Researcher: The target is an ImmA/IrrE family metallo-endopeptidase from Alphaproteobacteria.

Target sequence: MVSEIENAPDFSRKRQRLAALVAEFGYDVSKVILSLQKKTFNYLGQSFTSEGQSFPDGRIEIYYDPQMSDARLGCCLAHELQHVRYFVVRDAYRAEPSDGPLHRRFAKYVPELLAAQRGVSIYSNEHWDAWKSDAPPRLFSLELEEGESEPINETIAEVAKALYNWGPDVRINALWKEMHDAINEEHAALRSA

Starting minibinder: MSIRRKARKRLTLVRKLLRELSDREQARAQRPPLPGDEVRAELHAEERAELEKAERHLEAILA

Computed backbone of the complex, before any changes:
Amino acid sequence: MVSEIENAPDFSRKRQRLAALVAEFGYDVSKVILSLQKKTFNYLGQSFTSEGQSFPDGRIEIYYDPQMSDARLGCCLAHELQHVRYFVVRDAYRAEPSDGPLHRRFAKYVPELLAAQRGVSIYSNEHWDAWKSDAPPRLFSLELEEGESEPINETIAEVAKALYNWGPDVRINALWKEMHDAINEEHAALRSA
Amino acid sequence: MSIRRKARKRLTLVRKLLRELSDREQARAQRPPLPGDEVRAELHAEERAELEKAERHLEAILA
Repeated sequence: MVSEIENAPDFSRKRQRLAALVAEFGYDVSKVILSLQKKTFNYLGQSFTSEGQSFPDGRIEIYYDPQMSDARLGCCLAHELQHVRYFVVRDAYRAEPSDGPLHRRFAKYVPELLAAQRGVSIYSNEHWDAWKSDAPPRLFSLELEEGESEPINETIAEVAKALYNWGPDVRINALWKEMHDAINEEHAALRSA
Repeated sequence: MSIRRKARKRLTLVRKLLRELSDREQARAQRPPLPGDEVRAELHAEERAELEKAERHLEAILA
């Protein structure tokens, strides 16, 4: 027998709601699961439970929380799906020549400019503050050298969350919004090829 | 004073975000209702609660 939580009406309802949300975002329902795992992180000495995780292969895990609203599920999914789009565009960017079309399109998003305008959310700003390298983070880098925060990726994911959360009322930094939209356009183009 | 300086900078950011949230809530209240506004109000209340929790935590660090 699967766990009693997995059979509970609330878990089953949220799993079904999450699947519907995934379909509304136009993503592969089979790539997204509602997970019973719990993962914590620290923020200024305070512990938080993670809401989800994305993987470079396109899998997404949203961590089940009986107190999470259905609207919050959508926010979590928007954030995690943006990580996936970032990974896809990053991989294409890194696979093309250094003078390729993605390099030309994204050339203007230089690290110093991005760092100067980083205040999109508390969560993303923590990743900027945790960045320990003397060189600023670079767009589309493979920065997962154990323990490194990836501030650009997290900031872009927080843009997607804010757009979902606020809808027509959103006020978002124009540079970050532009880059978010560019990533989504290129992701769509790569998917249709 | 790395911890206290970080806390002051984040408290400034949290308070900025709370002001912006309030401005957006006021703007929504003044515009004609749209489909989905009930869901947005729920999300905004959750975001406000998170920011207020962060504000209290940071204020405690700086006390």

All structures and outcomes here are computed predictions, not measurements.

What does R10->G do in the binder's first helix?

Modeller: It ranks worse, so the starting design remains the template. R10 lies against the target's Y43 and L44 and forms a salt bridge with E126. Glycine keeps none of this, and the binder's V14, L17 and R40 lose contacts too. Both the missing side chain and glycine's poor helix propensity may contribute.

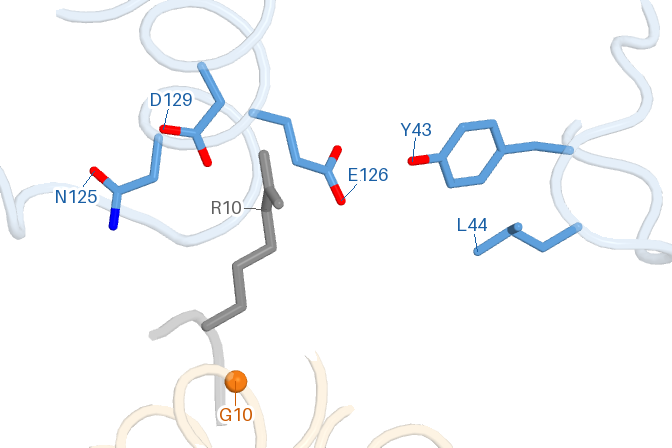
R10->G beside the target's Y43, L44 and E126, with the old side chain gray, the new one orange and target residues blue. Here and below, any dashes link polar atoms that lie close in one sampled model; the discussion ignores those that don't recur across predictions.

Researcher: And E46->M, in the second helix?

Modeller: The predicted effect is neutral, and the template stays. E46 hydrogen-bonds to the target's S69, which methionine only grazes. That bond seems to contribute little.

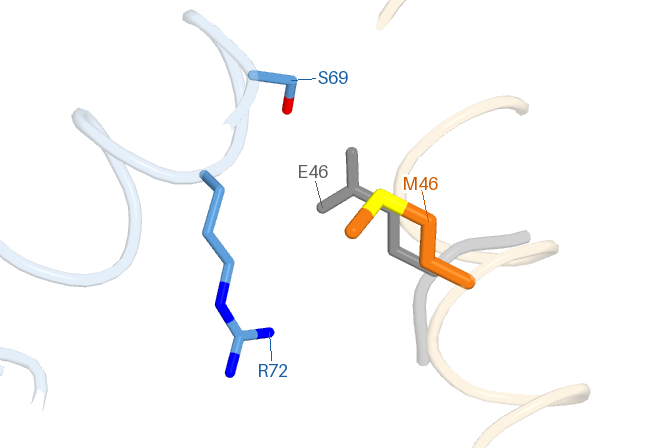
E46->M with the target's S69 and R72.

Researcher: How does R24->Y fare in the first helix?

Modeller: It comes out behind in the prediction. Tyrosine keeps arginine's contacts with the target's W166, V170 and R171, and adds D169 and a hydrogen bond to the R171 backbone. Elsewhere, the binder's L13 gains the target's I122, but R28, R40 and L43 lose their respective contacts with D169, P168 and C75. The rigid ring may fit locally at its neighbours' expense.

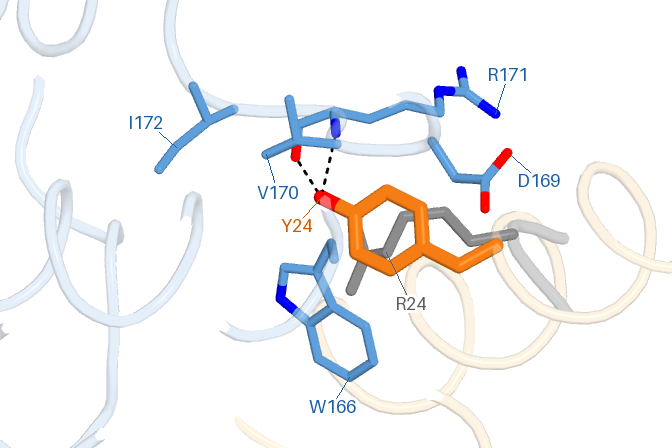
R24->Y with the target's W166, D169, V170 and R171.

Researcher: What about L51->Y, in the second helix?

Modeller: It ranks far worse. L51 rests on the target's I122, a natural pairing of aliphatic side chains. With tyrosine, the binder has no reliable predicted placement, perhaps because the larger, polar-tipped ring lacks room.

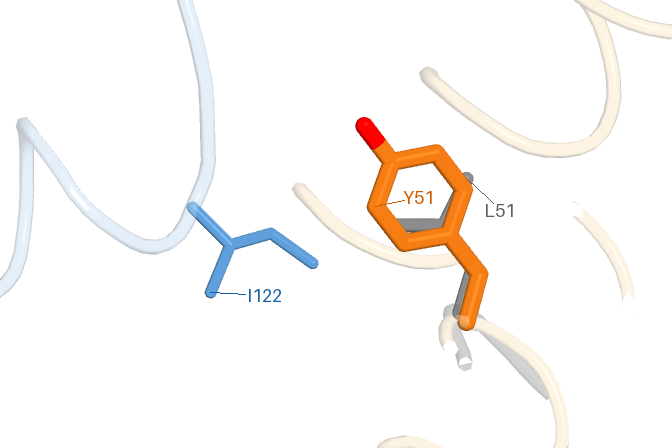
L51->Y with the target's I122.

Researcher: Take R31->H/E50->N, in the connecting loop and the second helix.

Modeller: The pair is predicted to weaken binding. R31's salt bridge with the target's D169 becomes a hydrogen bond from histidine. Asparagine gives up E50's salt bridge with the target's R72, though it also removes a negative charge near the target's E51. The binder's R40 loses touch with P168 as well. Losing charge pairs is a plausible cause, but the two edits cannot be separated.

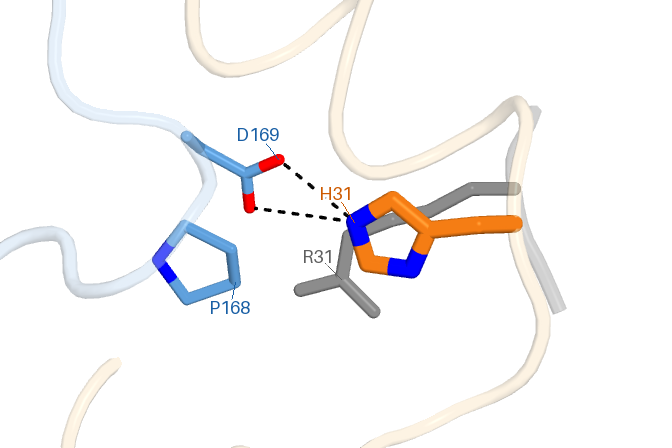
R31->H with the target's P168 and D169.

Researcher: What happens with V14->L/V39->I, one in each helix?

Modeller: The predicted effect is negative. Leucine touches the target's I122 as valine does, and isoleucine sits against the target's A71, which V39 only brushes. These contacts don't explain the decline.

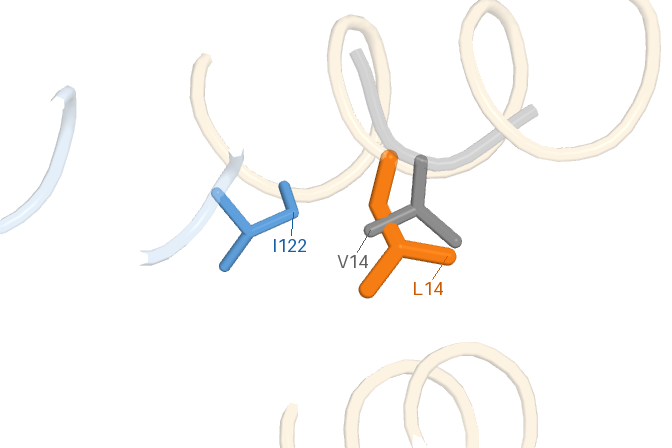
V14->L with the target's I122.

Researcher: And L17->V/R40->Q/L43->A, across both helices?

Modeller: This candidate falls far behind in the prediction, with no dependable bound arrangement. In the template, L17 meets the target's S121, R40 meets P168, and L43 nestles against A71, C75 and N165. Alanine would remove much of that last hydrophobic contact, but any of the three edits could be responsible.

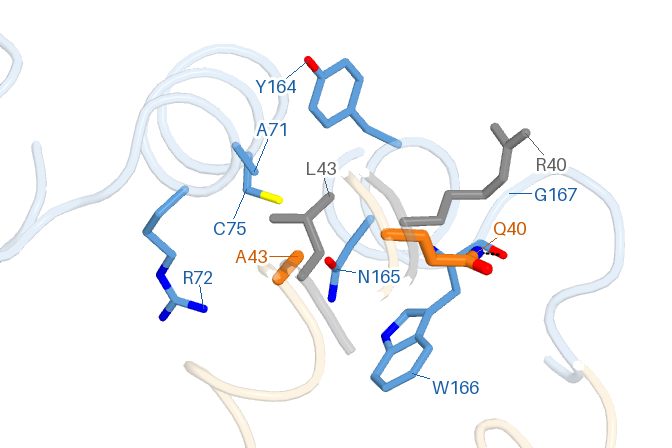
L43->A and R40->Q with target residues including A71, C75, N165 and W166.

Researcher: How about A27->R/H44->E/E47->H, also spread over both helices?

Modeller: It comes out ahead in the prediction and becomes the template. A27 has no stable target contact, whereas arginine reaches far enough to hydrogen-bond to the backbone of the target's D169 and lie along R171, despite their shared charge. H44's hydrogen bond to the target's N165 backbone goes, as do E47's to N165 and W166, and both new side chains rest against W166.

Nearby, the binder's R28 gains a salt bridge with D169 and L43 reaches W166, while L21 leaves W166 and R24 leaves R171. The rearrangement around this tryptophan and the acidic loop after it may explain the gain, though no single edit can take the credit.

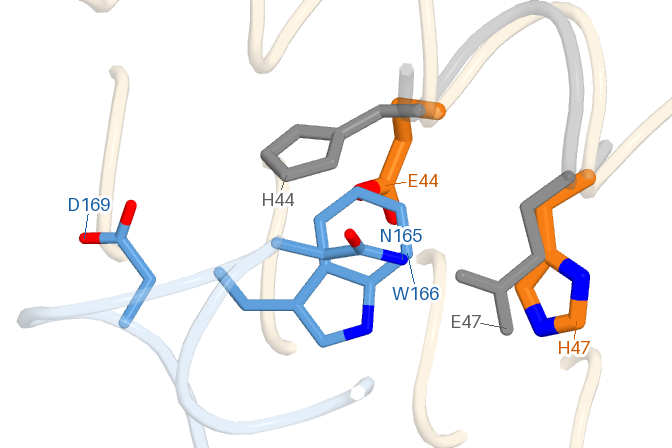
H44->E and E47->H with the target's N165, W166 and D169.

Researcher: On that template, what does R40->Y do in the second helix?

Modeller: It is predicted to weaken binding greatly. R40 now only skims the target from N165 to D169, yet with tyrosine the binder's position becomes uncertain. Such light contacts don't account for so large an effect.

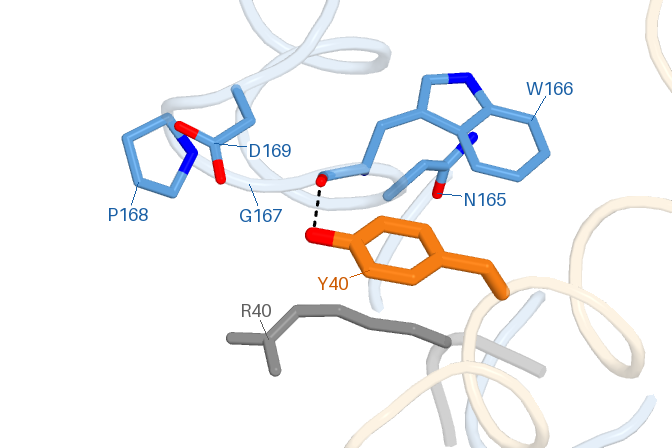
R40->Y with the target's N165 through D169.

Researcher: And G36->K/R40->Y, adding an edit in the loop?

Modeller: This also ranks far worse than the template, again without a trustworthy placement. G36 has no lasting target contact, and lysine there does not offset the effect of the tyrosine.

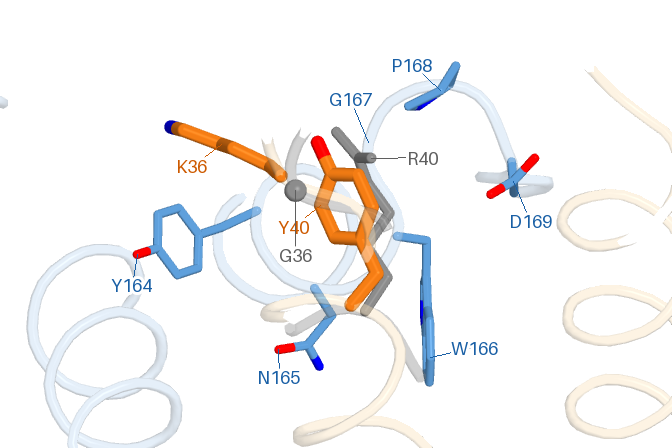
G36->K and R40->Y with the target's Y164 through D169.

Researcher: What about L21->A/R40->Y, adding one in the first helix?

Modeller: The predicted effect is positive, and both edits enter the template. Y40 settles against the target's N165, W166, G167 and P168, where arginine makes only glancing contact. A flat ring suits the surface offered by glycine and proline. The binder's L43 loses its contact with C75.

Neither L21 nor A21 steadily touches the target here, yet this edit is all that separates the candidate from R40->Y alone. The smaller residue may let the helices settle so that the ring fits. L21->A is not tested alone, so its value without tyrosine is unknown.

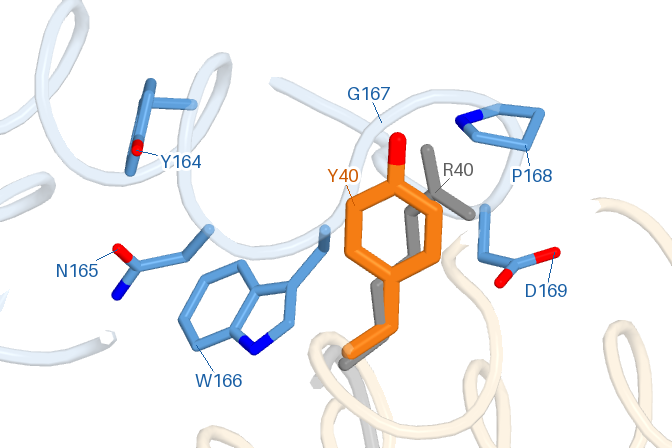
R40->Y with the target's Y164 through D169.

Researcher: How does L17->Y do in the first helix?

Modeller: It lands far behind in the prediction. L17 sits against the target's S121 and I122, and with tyrosine no convincing complex emerges. The ring is probably too bulky for that spot.

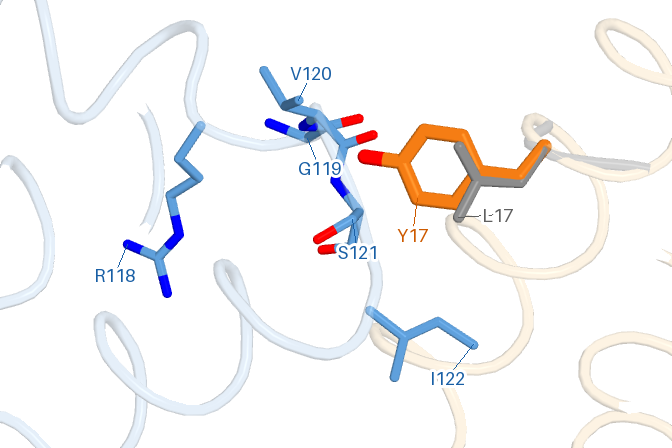
L17->Y, laid onto the template's pose, with the target's R118 through I122.

Researcher: Consider I3->V/L13->F/E46->A, two in the first helix and one in the second.

Modeller: The candidate ranks far worse, and its placement is unresolved. In the template, I3 brushes the target's L44, L13 fits against G119, I122 and N125, and E46 has a hydrogen bond to S69 and a salt bridge with R72. Since methionine at 46 is neutral in the starting design, crowding by phenylalanine is a reasonable suspect, but it is not isolated.

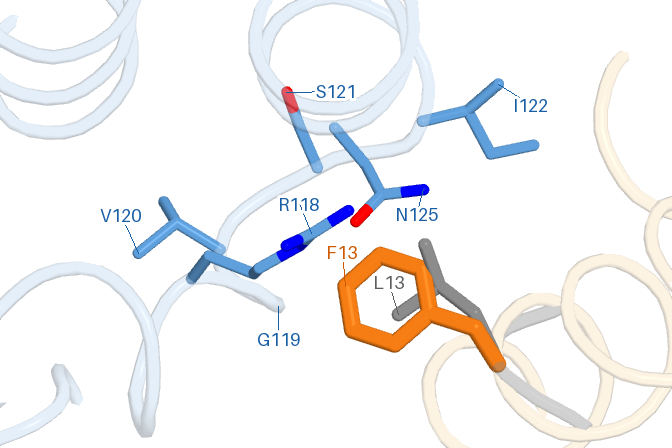
L13->F, laid onto the template's pose, with target residues including G119, I122 and N125.

Researcher: And R27->W, late in the first helix?

Modeller: The predicted effect is strongly negative, leaving the binding arrangement in doubt. R27 hydrogen-bonds to the backbone of the target's D169 and runs alongside R171. A rigid indole probably cannot copy that flexible reach. The starting design manages with alanine here, so bulk may matter as well as the bond.

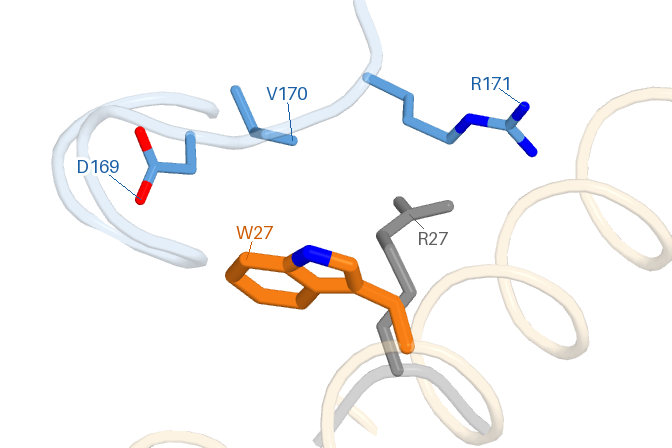
R27->W with the target's D169, V170 and R171.

Researcher: What does E44->A do in the second helix?

Modeller: It is predicted to weaken binding sharply, and the binder finds no well-defined position. In this template, E44 both leans on the target's W166 and hydrogen-bonds to it. Alanine is too short for the same contact and has no polar group. The earlier histidine also touches W166 and makes a hydrogen bond, suggesting that this position needs reach and polarity.

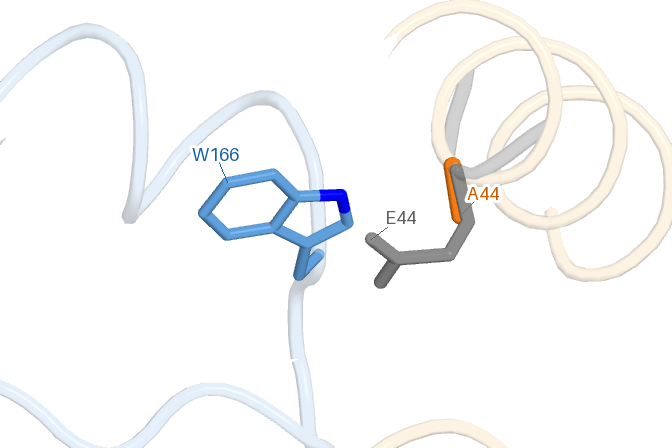
E44->A, laid onto the template's pose, with the target's W166.

Researcher: And L17->A, in the first helix?

Modeller: It ranks better and becomes the template. Leucine's contacts with the target's S121 and I122 shrink to a light touch on I122. Meanwhile, the binder's K9 gains contact with D129 and L43 regains C75, although L13 loses G119. A small, helix-friendly residue may let the whole binder seat better. That fits the tyrosine result, while valine appears only alongside other edits and cannot be judged alone.

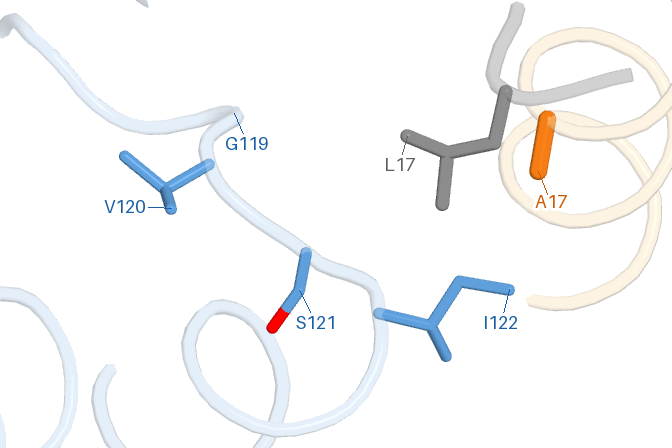
L17->A with the target's G119 through I122.

Researcher: Which design is best overall?

Modeller: The one carrying L17->A/L21->A/A27->R/R40->Y/H44->E/E47->H. It ranks far better than the start, and its interface is predicted with confidence.

Final sequence: MSIRRKARKRLTLVRKALREASDREQRRAQRPPLPGDEVYAELEAEHRAELEKAERHLEAILA

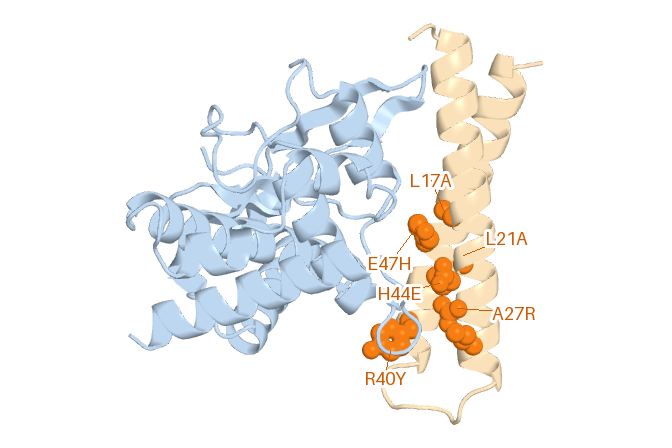
The final complex, with the target pale blue, the binder pale orange and side chains that differ from the start as orange spheres.

Researcher: What does this target want from a binder?

Modeller: The predictions favor surrounding the target's W166 and the loop after it. The binder's R24, Y40, E44 and H47 all meet that tryptophan. Position 44 appears to need a polar side chain with reach, and tyrosine at 40, which extends to P168, is favored only together with alanine at 21.

They also favor complementary charges. The binder's R28 and R31 pair with the target's D169, while R27 bonds to its backbone. Elsewhere, the binder's R10 pairs with E126, K9 with D129 and E50 with R72. Position 46 seems more tolerant.

For the hydrophobic contacts, the best design keeps moderate aliphatic side chains: L43 against the target's A71 and C75, V14 against I122 and L13 against N125. Small alanine is preferred at 17. The predictions argue against large rings at binder positions 17, 24, 27 and 51, and against stripping the side chains from 10 or 44.